Q: The target is hypoxanthine phosphoribosyltransferase: MKERVEVMISADAISKRLEEMAEQIYEDFGGEQVELVCVLKGAVMTLTELSKRLKMPVTMSFMDVSSYGNGTESSGKIKILRDLDEDISGKNVLLIEDIIDSGRTLSHLRDLLLKREPKSFKICTLLDKPDRRVADVPVDYVGFTIPDAFVVGYGLDYAQRYRNLNYVGILHFDEA
The starting design is a 64-residue minibinder: QTAEERFRRELRLYLYDYRYKFRRLKKAKSEKRRRRALRTMRWAARWLADAYIRFLEEEKRERQ

The two are predicted to dock like this:
């Protein structure tokens, strides 16, 4: 089986979209300082490239979460594998994710972070895959809406590969 | 892959995005959600214009 990546969203398109998103974020937060919360590992590329375009002061925090397996052990809560280093209470928070598809993990994470009483809370994703949606989550900034395709690049991986592509591609499996 | 094939793929993605955003606009229950949908549709239109310009440049090179 041979892996092949077809470009879906070019590096240039992503760069220009991040500029558009950064301008809107700046306006919406009134130029105030924003705490960028990055969900590891997939959102790292989006976080770093977006942050370079933000004109207000920014700080960065990172977290790693998983969902419980089939939910037999809990009521569907997120397990925090690595929590934020600092308190977000009273801060303007922008949560950064690479993609929203089902919305289940993001919905739970949103609820958990809101309980920490930030001053304001908004969500940014590079990609939106709405055909997979099962939980309605208000995402404030979406880079690109895409069909149901297996995507890699710009932080998105297959078996930890392809994260470093500067574009978003469709991964195909061809016969060798 | 020809310049035309690349542009057609971008156009398909634009159309998918635009249709989704238009449905969001029709369902929007707040002015905030309406403004967000319109904003993102405007971003998509800019992207398509850039893609078309790139297509013209690439097609010109292919004729060289």
């Amino acid at each position: 089986m041979k892996e092949r990546v077809e470009v879906m969203i070019s590096a240039d398109a992503i760069s220009k979209r991040l500029e558009e998103m950064a301008e809107q974020i700046y306006e919406d937060f009134g130029g105030e300082q924003v705490e960028l919360v990055c969900v590891l590992k997939g959102a790292v590329m989006t976080l770093t490239e977006l942050s370079k375009r933000l004109k207000m002061p920014v700080t960065m925090s990172f977290m790693d979460v998983s969902s419980y397996g089939n939910g037999t052990e809990s009521s569907g809560k997120i397990k925090i594998l690595r929590d934020l280093d600092e308190d977000i209470s009273g801060k303007n928070v922008l949560l950064i994710e690479d993609i929203i598809d089902s919305g289940r993990t993001l919905s739970h994470l949103r609820d958990l972070l809101l309980k920490r009483e930030p001053k304001s809370f908004k969500i940014c994703t590079l990609l939106d895959k709405p055909d997979r949606r099962v939980a309605d989550v208000p995402v404030d900034y979406v880079g690109f809406t895409i069909p149901d395709a297996f995507v890699v690049g710009y932080g998105l991986d297959y078996a930890q590969r392809y994260r470093n592509l500067n574009y978003v591609g469709i991964l195909h499996f061809d016969e060798a | 892959q020809t310049a035309e094939e690349r542009f057609r793929r971008e156009l398909r993605l634009y159309l998918y995005d635009y249709r989704y955003k238009f449905r969001r606009l029709k369902k929007a229950k707040s002015e905030k959600r309406r403004r967000r949908a319109l904003r993102t549709m405007r971003w998509a239109a800019r992207w398509l214009a850039d893609a078309y310009i790139r297509f013209l440049e690439e097609e010109k090179r292919e004729r060289q």
How does it sit?

A: All structures and outcomes here come from comparing computed models, not from measurements. On binder helix 1, Leu13, Tyr16 and Tyr20 cover a patch formed by target Ile9, Pro130 and the Thr145–Pro147 loop. On helix 2, Trp43 lies against the target helix bearing Arg17, Glu20, Met21 and Gln24, Trp47 meets target Phe144, and salt bridges flank both.

Q: Does Thr40→Gln + Leu56→Ile improve binding?

A: Yes, an improvement is predicted, and this mutant becomes the baseline. On helix 2, Thr40 has no stable partner, whereas the longer Gln40 just reaches target Val142. Position 56 engages nothing either way. So light a contact hardly explains the gain.

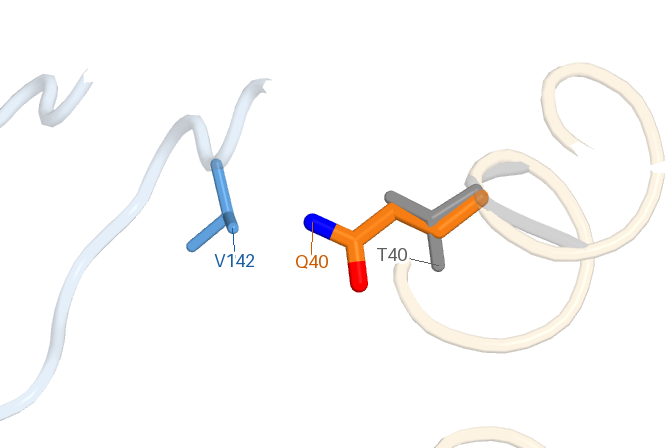
Thr40→Gln beside target Val142, with the old side chain gray, the new one orange and the target blue. Here and below, any dashes link polar atoms that lie close in one sampled model; the text goes by what most predictions agree on, which may be fewer bonds.

Q: Up, down or flat after Arg39→Leu + Gln40→Asp?

A: Predicted binding is sharply down, so the baseline stays. Arg39 rests against target Gln24 and hydrogen-bonds to the backbone of target Asp140. Leu39 only grazes that glutamine, and Asp40 has no partner. The pair also makes the binder more negative near an acidic target residue, which may add to the cost.

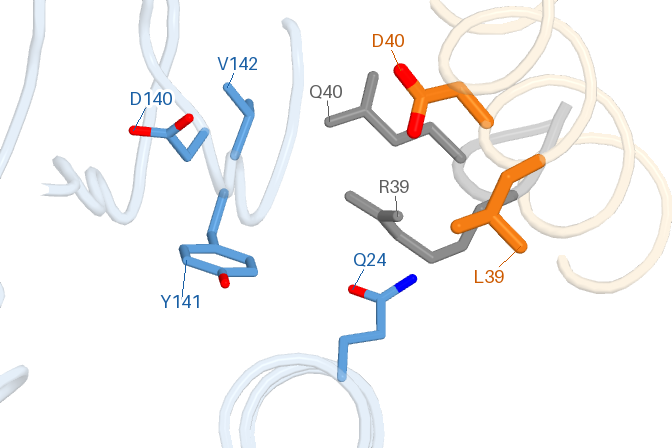
Arg39→Leu + Gln40→Asp with target Gln24, Asp140 and Val142.

Q: Can I order Phe22→Ala + Arg54→Ser without worrying about losing binding?

A: Binding is expected to improve, and both substitutions carry forward. Arg54, on helix 2, forms a salt bridge with target Asp12 but sits near the positive target Lys16. Serine does neither, so relief from repulsion may outweigh the lost bridge. Position 22, on helix 1, makes no lasting contact, though it could contribute indirectly.

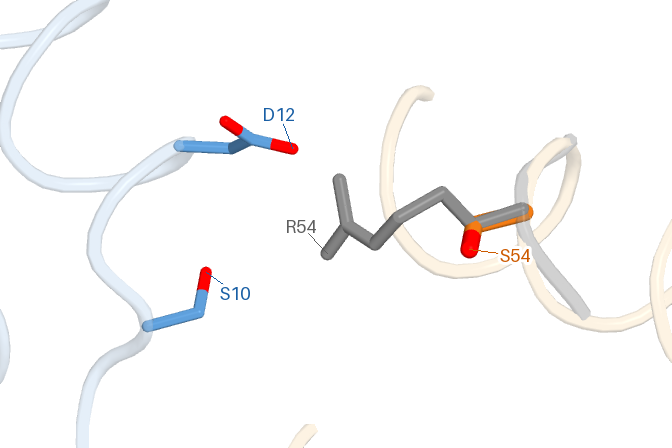
Arg54→Ser with target Ser10 and Asp12.

Q: Is Asp17→Ser + Lys21→His + Arg36→Phe beneficial, detrimental or neutral?

A: Neutral in the prediction, so the baseline is unchanged. On helix 1, Ser17 loses aspartate's hydrogen bond to the backbone of target Thr145, while His21 keeps lysine's bond to that threonine. On helix 2, Phe36 trades a salt bridge with target Asp140 for added packing against target Val142. Gains and losses may cancel.

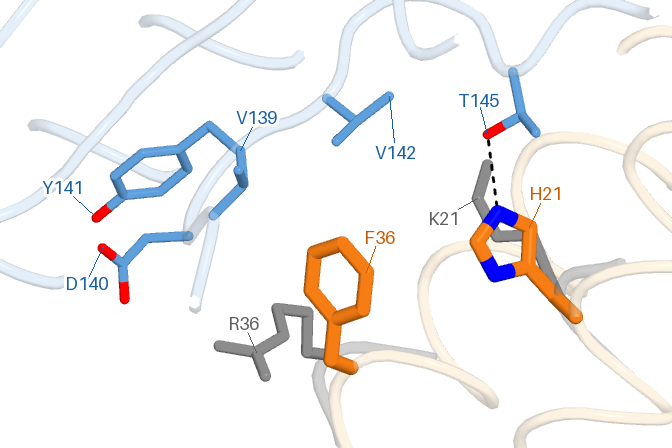
Arg36→Phe and Lys21→His with target Asp140, Val142 and Thr145.

Q: Does Arg42→Lys + Trp43→Tyr retain less affinity than the baseline?

A: Yes, far less as modelled, and it is set aside. Trp43 spans target Arg17, Glu20, Met21 and Gln24, while the smaller tyrosine covers only the first two. Position 42 has no stable contact before or after. Reduced coverage is a plausible cause in this baseline, though the substitutions are not separated.

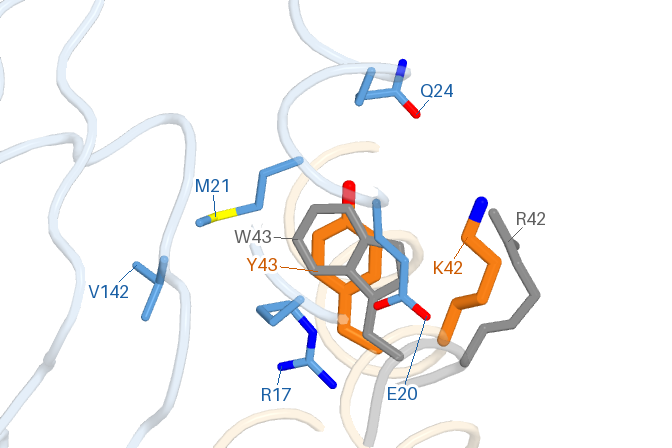
Arg42→Lys + Trp43→Tyr with target Arg17, Glu20, Met21 and Gln24.

Q: Is Tyr16→Phe + Asp17→Ser + Trp43→Tyr tolerated without loss of affinity?

A: No, computed affinity falls steeply, and none is kept. Lacking a hydroxyl, Phe16 loses the hydrogen bond to target Asp131 but still covers the target's Thr145–Pro147 loop. Ser17 merely brushes target Thr145, and Tyr43 holds only target Arg17, so both binder helices give up contacts.

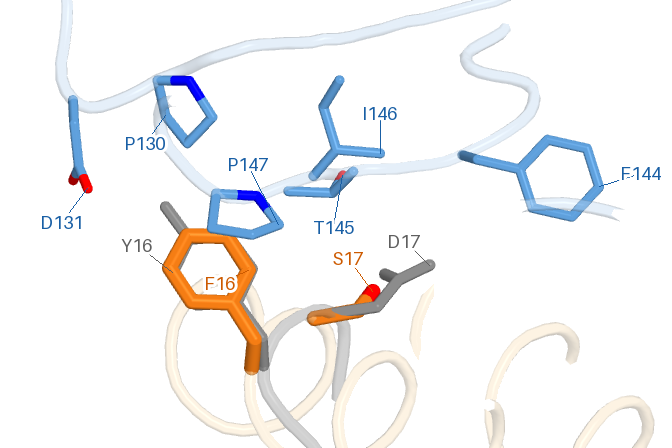
Tyr16→Phe and Asp17→Ser with target Asp131 and Thr145–Pro147.

Q: Is Tyr16→Phe + Trp43→Tyr, leaving Asp17 alone, an improvement?

A: No, a large regression is predicted, and the baseline stands. Phe16 again keeps its packing without the bond to target Asp131. Tyr43 hydrogen-bonds to target Gln24 but misses target Met21. The drop evidently does not require Ser17.

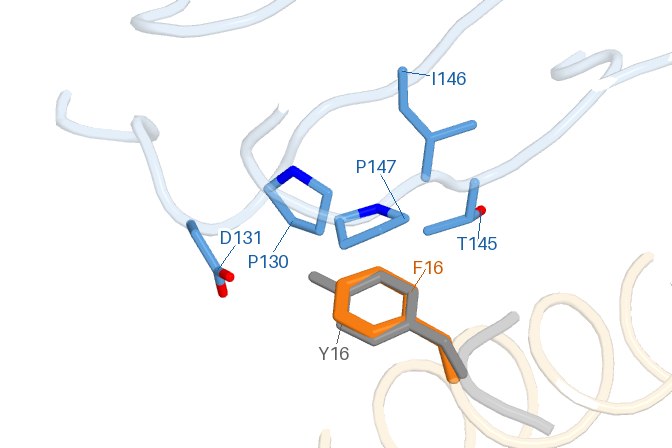
Tyr16→Phe with target Pro130, Asp131 and Thr145–Pro147.

Q: Does binding go up, down or stay flat with Asp17→Ser + Trp43→Tyr?

A: Far down in the model, so this pair is dropped too. Ser17 loses the bond to the target Thr145 backbone, and Tyr43 meets only target Arg17 and Glu20. Tyrosine is common to these four steep losses, suggesting that it suits this particular baseline poorly.

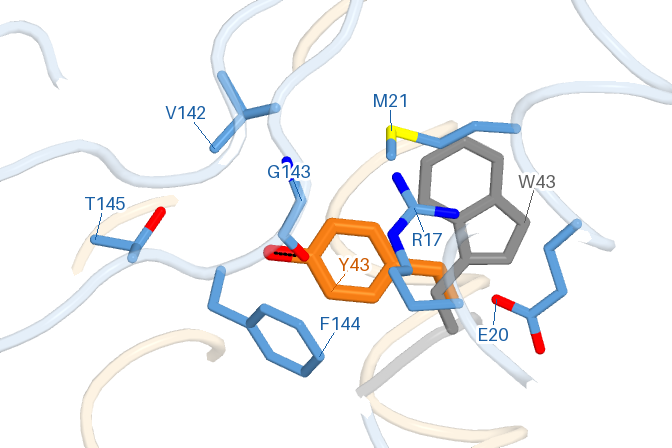
Trp43→Tyr with target Arg17, Glu20 and Met21.

Q: Could I order Asp17→Gly + Trp43→Gln + Glu59→Lys and expect to keep binding?

A: No, predicted binding drops heavily, and the baseline remains. The mutant cannot be placed reliably on the target, so its contacts are unknown. Glycine removes the side chain that bonds to target Thr145 and may loosen helix 1, while glutamine removes the aromatic surface facing the target helix. Glu59, late in helix 2, has no regular partner to lose.

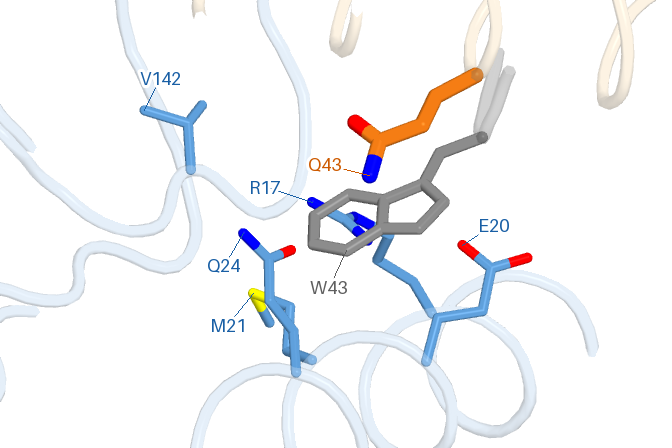
Trp43→Gln with target Arg17, Glu20, Met21 and Gln24.

Q: Which label fits Tyr16→Leu + Arg46→Lys: beneficial, detrimental or neutral?

A: Strongly detrimental by prediction, and neither is adopted. In the baseline, Tyr16 lies on the target's Thr145–Pro147 loop and Arg46, on helix 2, pairs with target Glu20. Leucine lacks the flat ring and lysine has less reach, but the mutant's placement is too uncertain to show which matters.

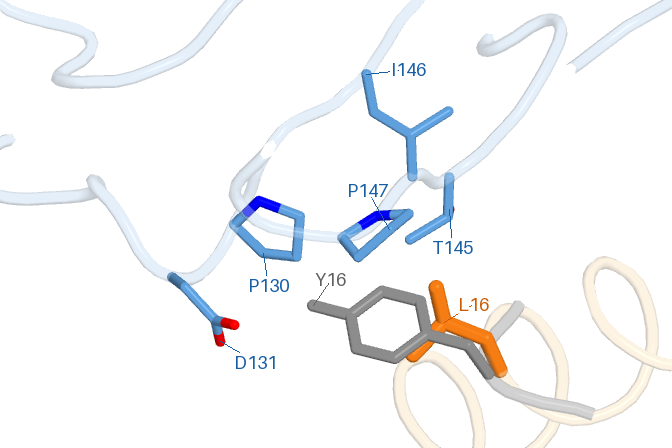
Tyr16→Leu with target Asp131 and Thr145–Pro147.

Q: Does Tyr16→Phe + Lys21→His + Ala28→Ser hold less affinity than the baseline?

A: No, it is predicted to hold more, and becomes the new baseline. Phe16 keeps the loop packing without bonding to target Asp131, His21 preserves the bond to target Thr145, and position 28, in the binder's loop, remains without a partner. Elsewhere, binder Tyr14 gains target Phe144 and binder Arg33 pairs with target Asp136, while Trp43 loses target Met21. No single substitution can take the credit, but the hydroxyl at 16 appears dispensable.

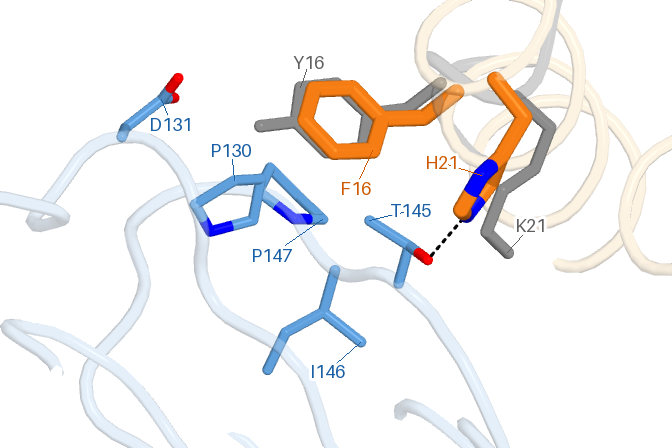
Tyr16→Phe and Lys21→His with target Asp131 and Thr145–Pro147.

Q: Can the binder tolerate Arg39→Glu + Trp47→Leu?

A: No, much of the modelled affinity is lost, so the baseline holds. Arg39 now forms a salt bridge with target Asp28, which glutamate cannot replace and may turn into repulsion. Leu47 still meets target Phe144 but gives up tryptophan's packing against target Arg17 and its hydrogen bond to target Glu20.

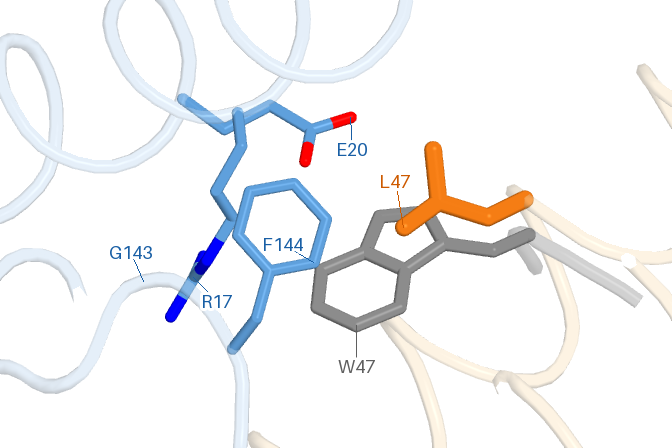
Trp47→Leu with target Arg17, Glu20 and Phe144.

Q: Does Phe16→Glu + Trp43→Tyr + Trp47→Met represent an improvement?

A: No, the prediction is a major regression, and it is discarded. Glu16 loses the ring's hold on the target loop, plausibly because a charge suits target Ile146 and Pro147 poorly. Met47 touches target Lys16 in place of Arg17, Glu20 and Phe144. Tyr43, however, covers target Arg17 and Glu20, just as Trp43 does in this baseline.

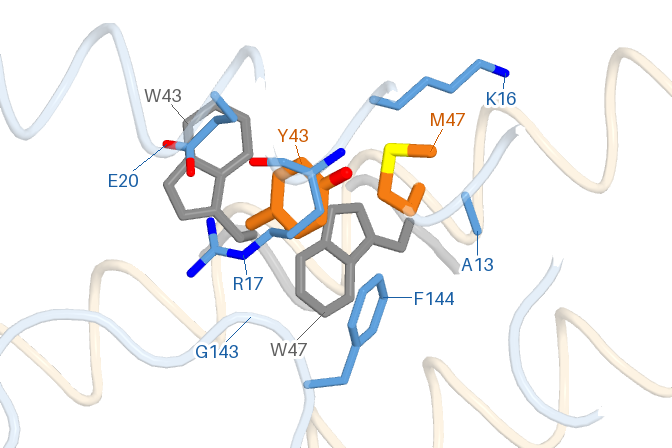
Trp43→Tyr and Trp47→Met with target Lys16, Arg17, Glu20 and Phe144.

Q: And Leu13→Pro + Phe16→Gly + Asp17→His: up, down or flat?

A: Computed binding is far down, and nothing carries forward. In the baseline, Leu13 nestles against target Met8, Ile9 and Ile146, while Phe16 and Asp17 hold the target loop. No dependable bound arrangement emerges for the mutant. Proline and glycine both disfavor helices, so helix 1 may lose its shape as well as its packing.

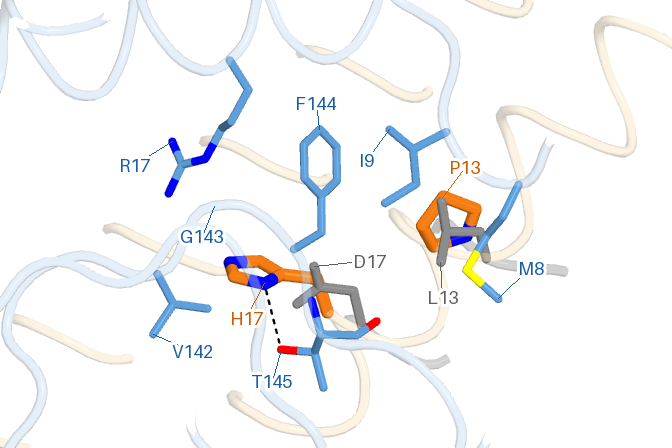
Leu13→Pro and Asp17→His with target Met8, Ile9 and Thr145.

Q: Is Arg36→Phe + Trp43→Tyr left with less affinity than the baseline?

A: No, its predicted affinity is higher, and it becomes the baseline. Phe36 gives up the salt bridge with target Asp140 but lies against both that residue and target Val142. Tyr43 keeps the packing against target Arg17 and Glu20. Since Trp43 no longer reaches target Met21 in the preceding baseline, a smaller ring may now cost little. Neither substitution is tested alone, and their earlier results suggest that context matters.

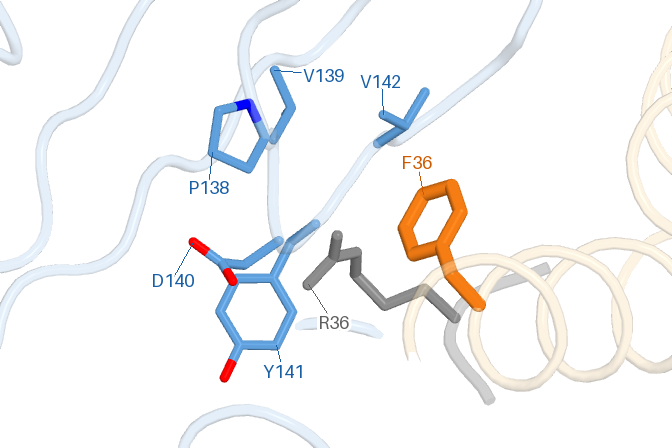
Arg36→Phe with target Asp140 and Val142.

Q: Is Phe7→Tyr + Asp17→Ser + Asp50→Glu safe to order without losing binding?

A: No, binding is expected to drop, and the baseline stays. Ser17 again loses the bond to the target Thr145 backbone. On helix 2, Glu50 loses aspartate's salt bridge with target Lys16 despite having the same charge, suggesting that length matters. Position 7, on helix 1, has no consistent contact in either form.

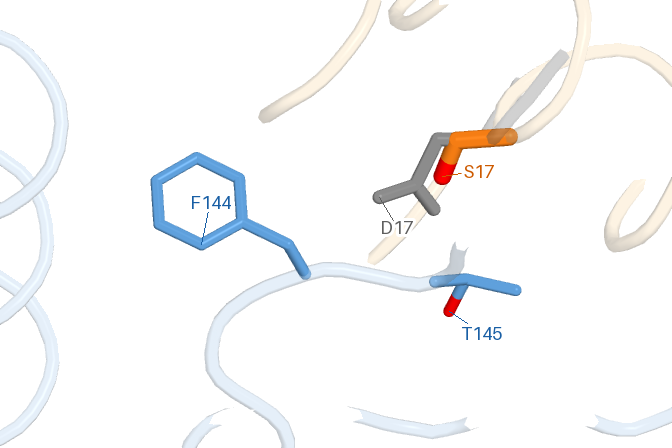
Asp17→Ser with target Phe144 and Thr145.

Q: Which design is best overall?

A: The one carrying Tyr16→Phe + Lys21→His + Phe22→Ala + Ala28→Ser + Arg36→Phe + Thr40→Gln + Trp43→Tyr + Arg54→Ser + Leu56→Ile. It is predicted to bind far better than the start, with a confidently modelled interface.
Its sequence is: QTAEERFRRELRLYLFDYRYHARRLKKSKSEKRRRFALRQMRYAARWLADAYISFIEEEKRERQ

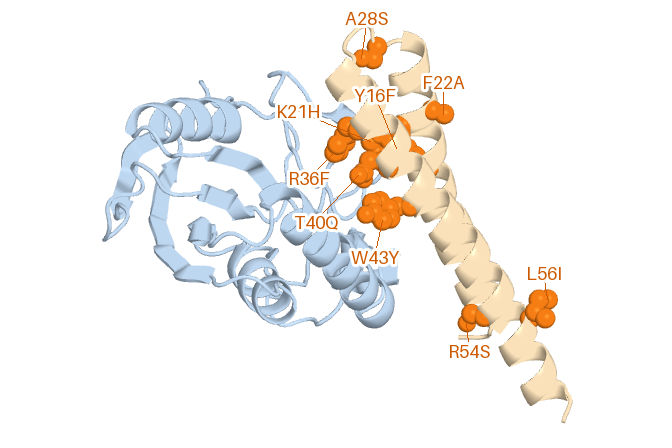
The whole final complex, with the target pale blue, the binder pale orange and side chains that differ from the start as orange spheres.

Q: What does this target want from a binder?

A: On helix 1, the predictions favor nonpolar Leu13 against target Met8, Ile9 and Ile146, and aromatic rings at 14, 16 and 20 along the target's Phe144–Pro147 stretch. Asp17 and His21 supply hydrogen bonds to target Thr145.

On helix 2, they favor positive Arg33 and Arg39 facing target Asp136 and Asp28, and the short, acidic Asp50 facing target Lys16. Phe36 and Gln40 meet target Val142, while Trp47 spans target Arg17, Glu20 and Phe144. Position 43 suits an aromatic ring, with tyrosine succeeding only alongside Phe36 in the later baseline.

Though drawn from combined substitutions, the predictions argue against proline or glycine in helix 1, acidic residues at 16, 39 or 40, nonaromatic replacements at 16, 43 or 47, and a positive charge beside target Lys16.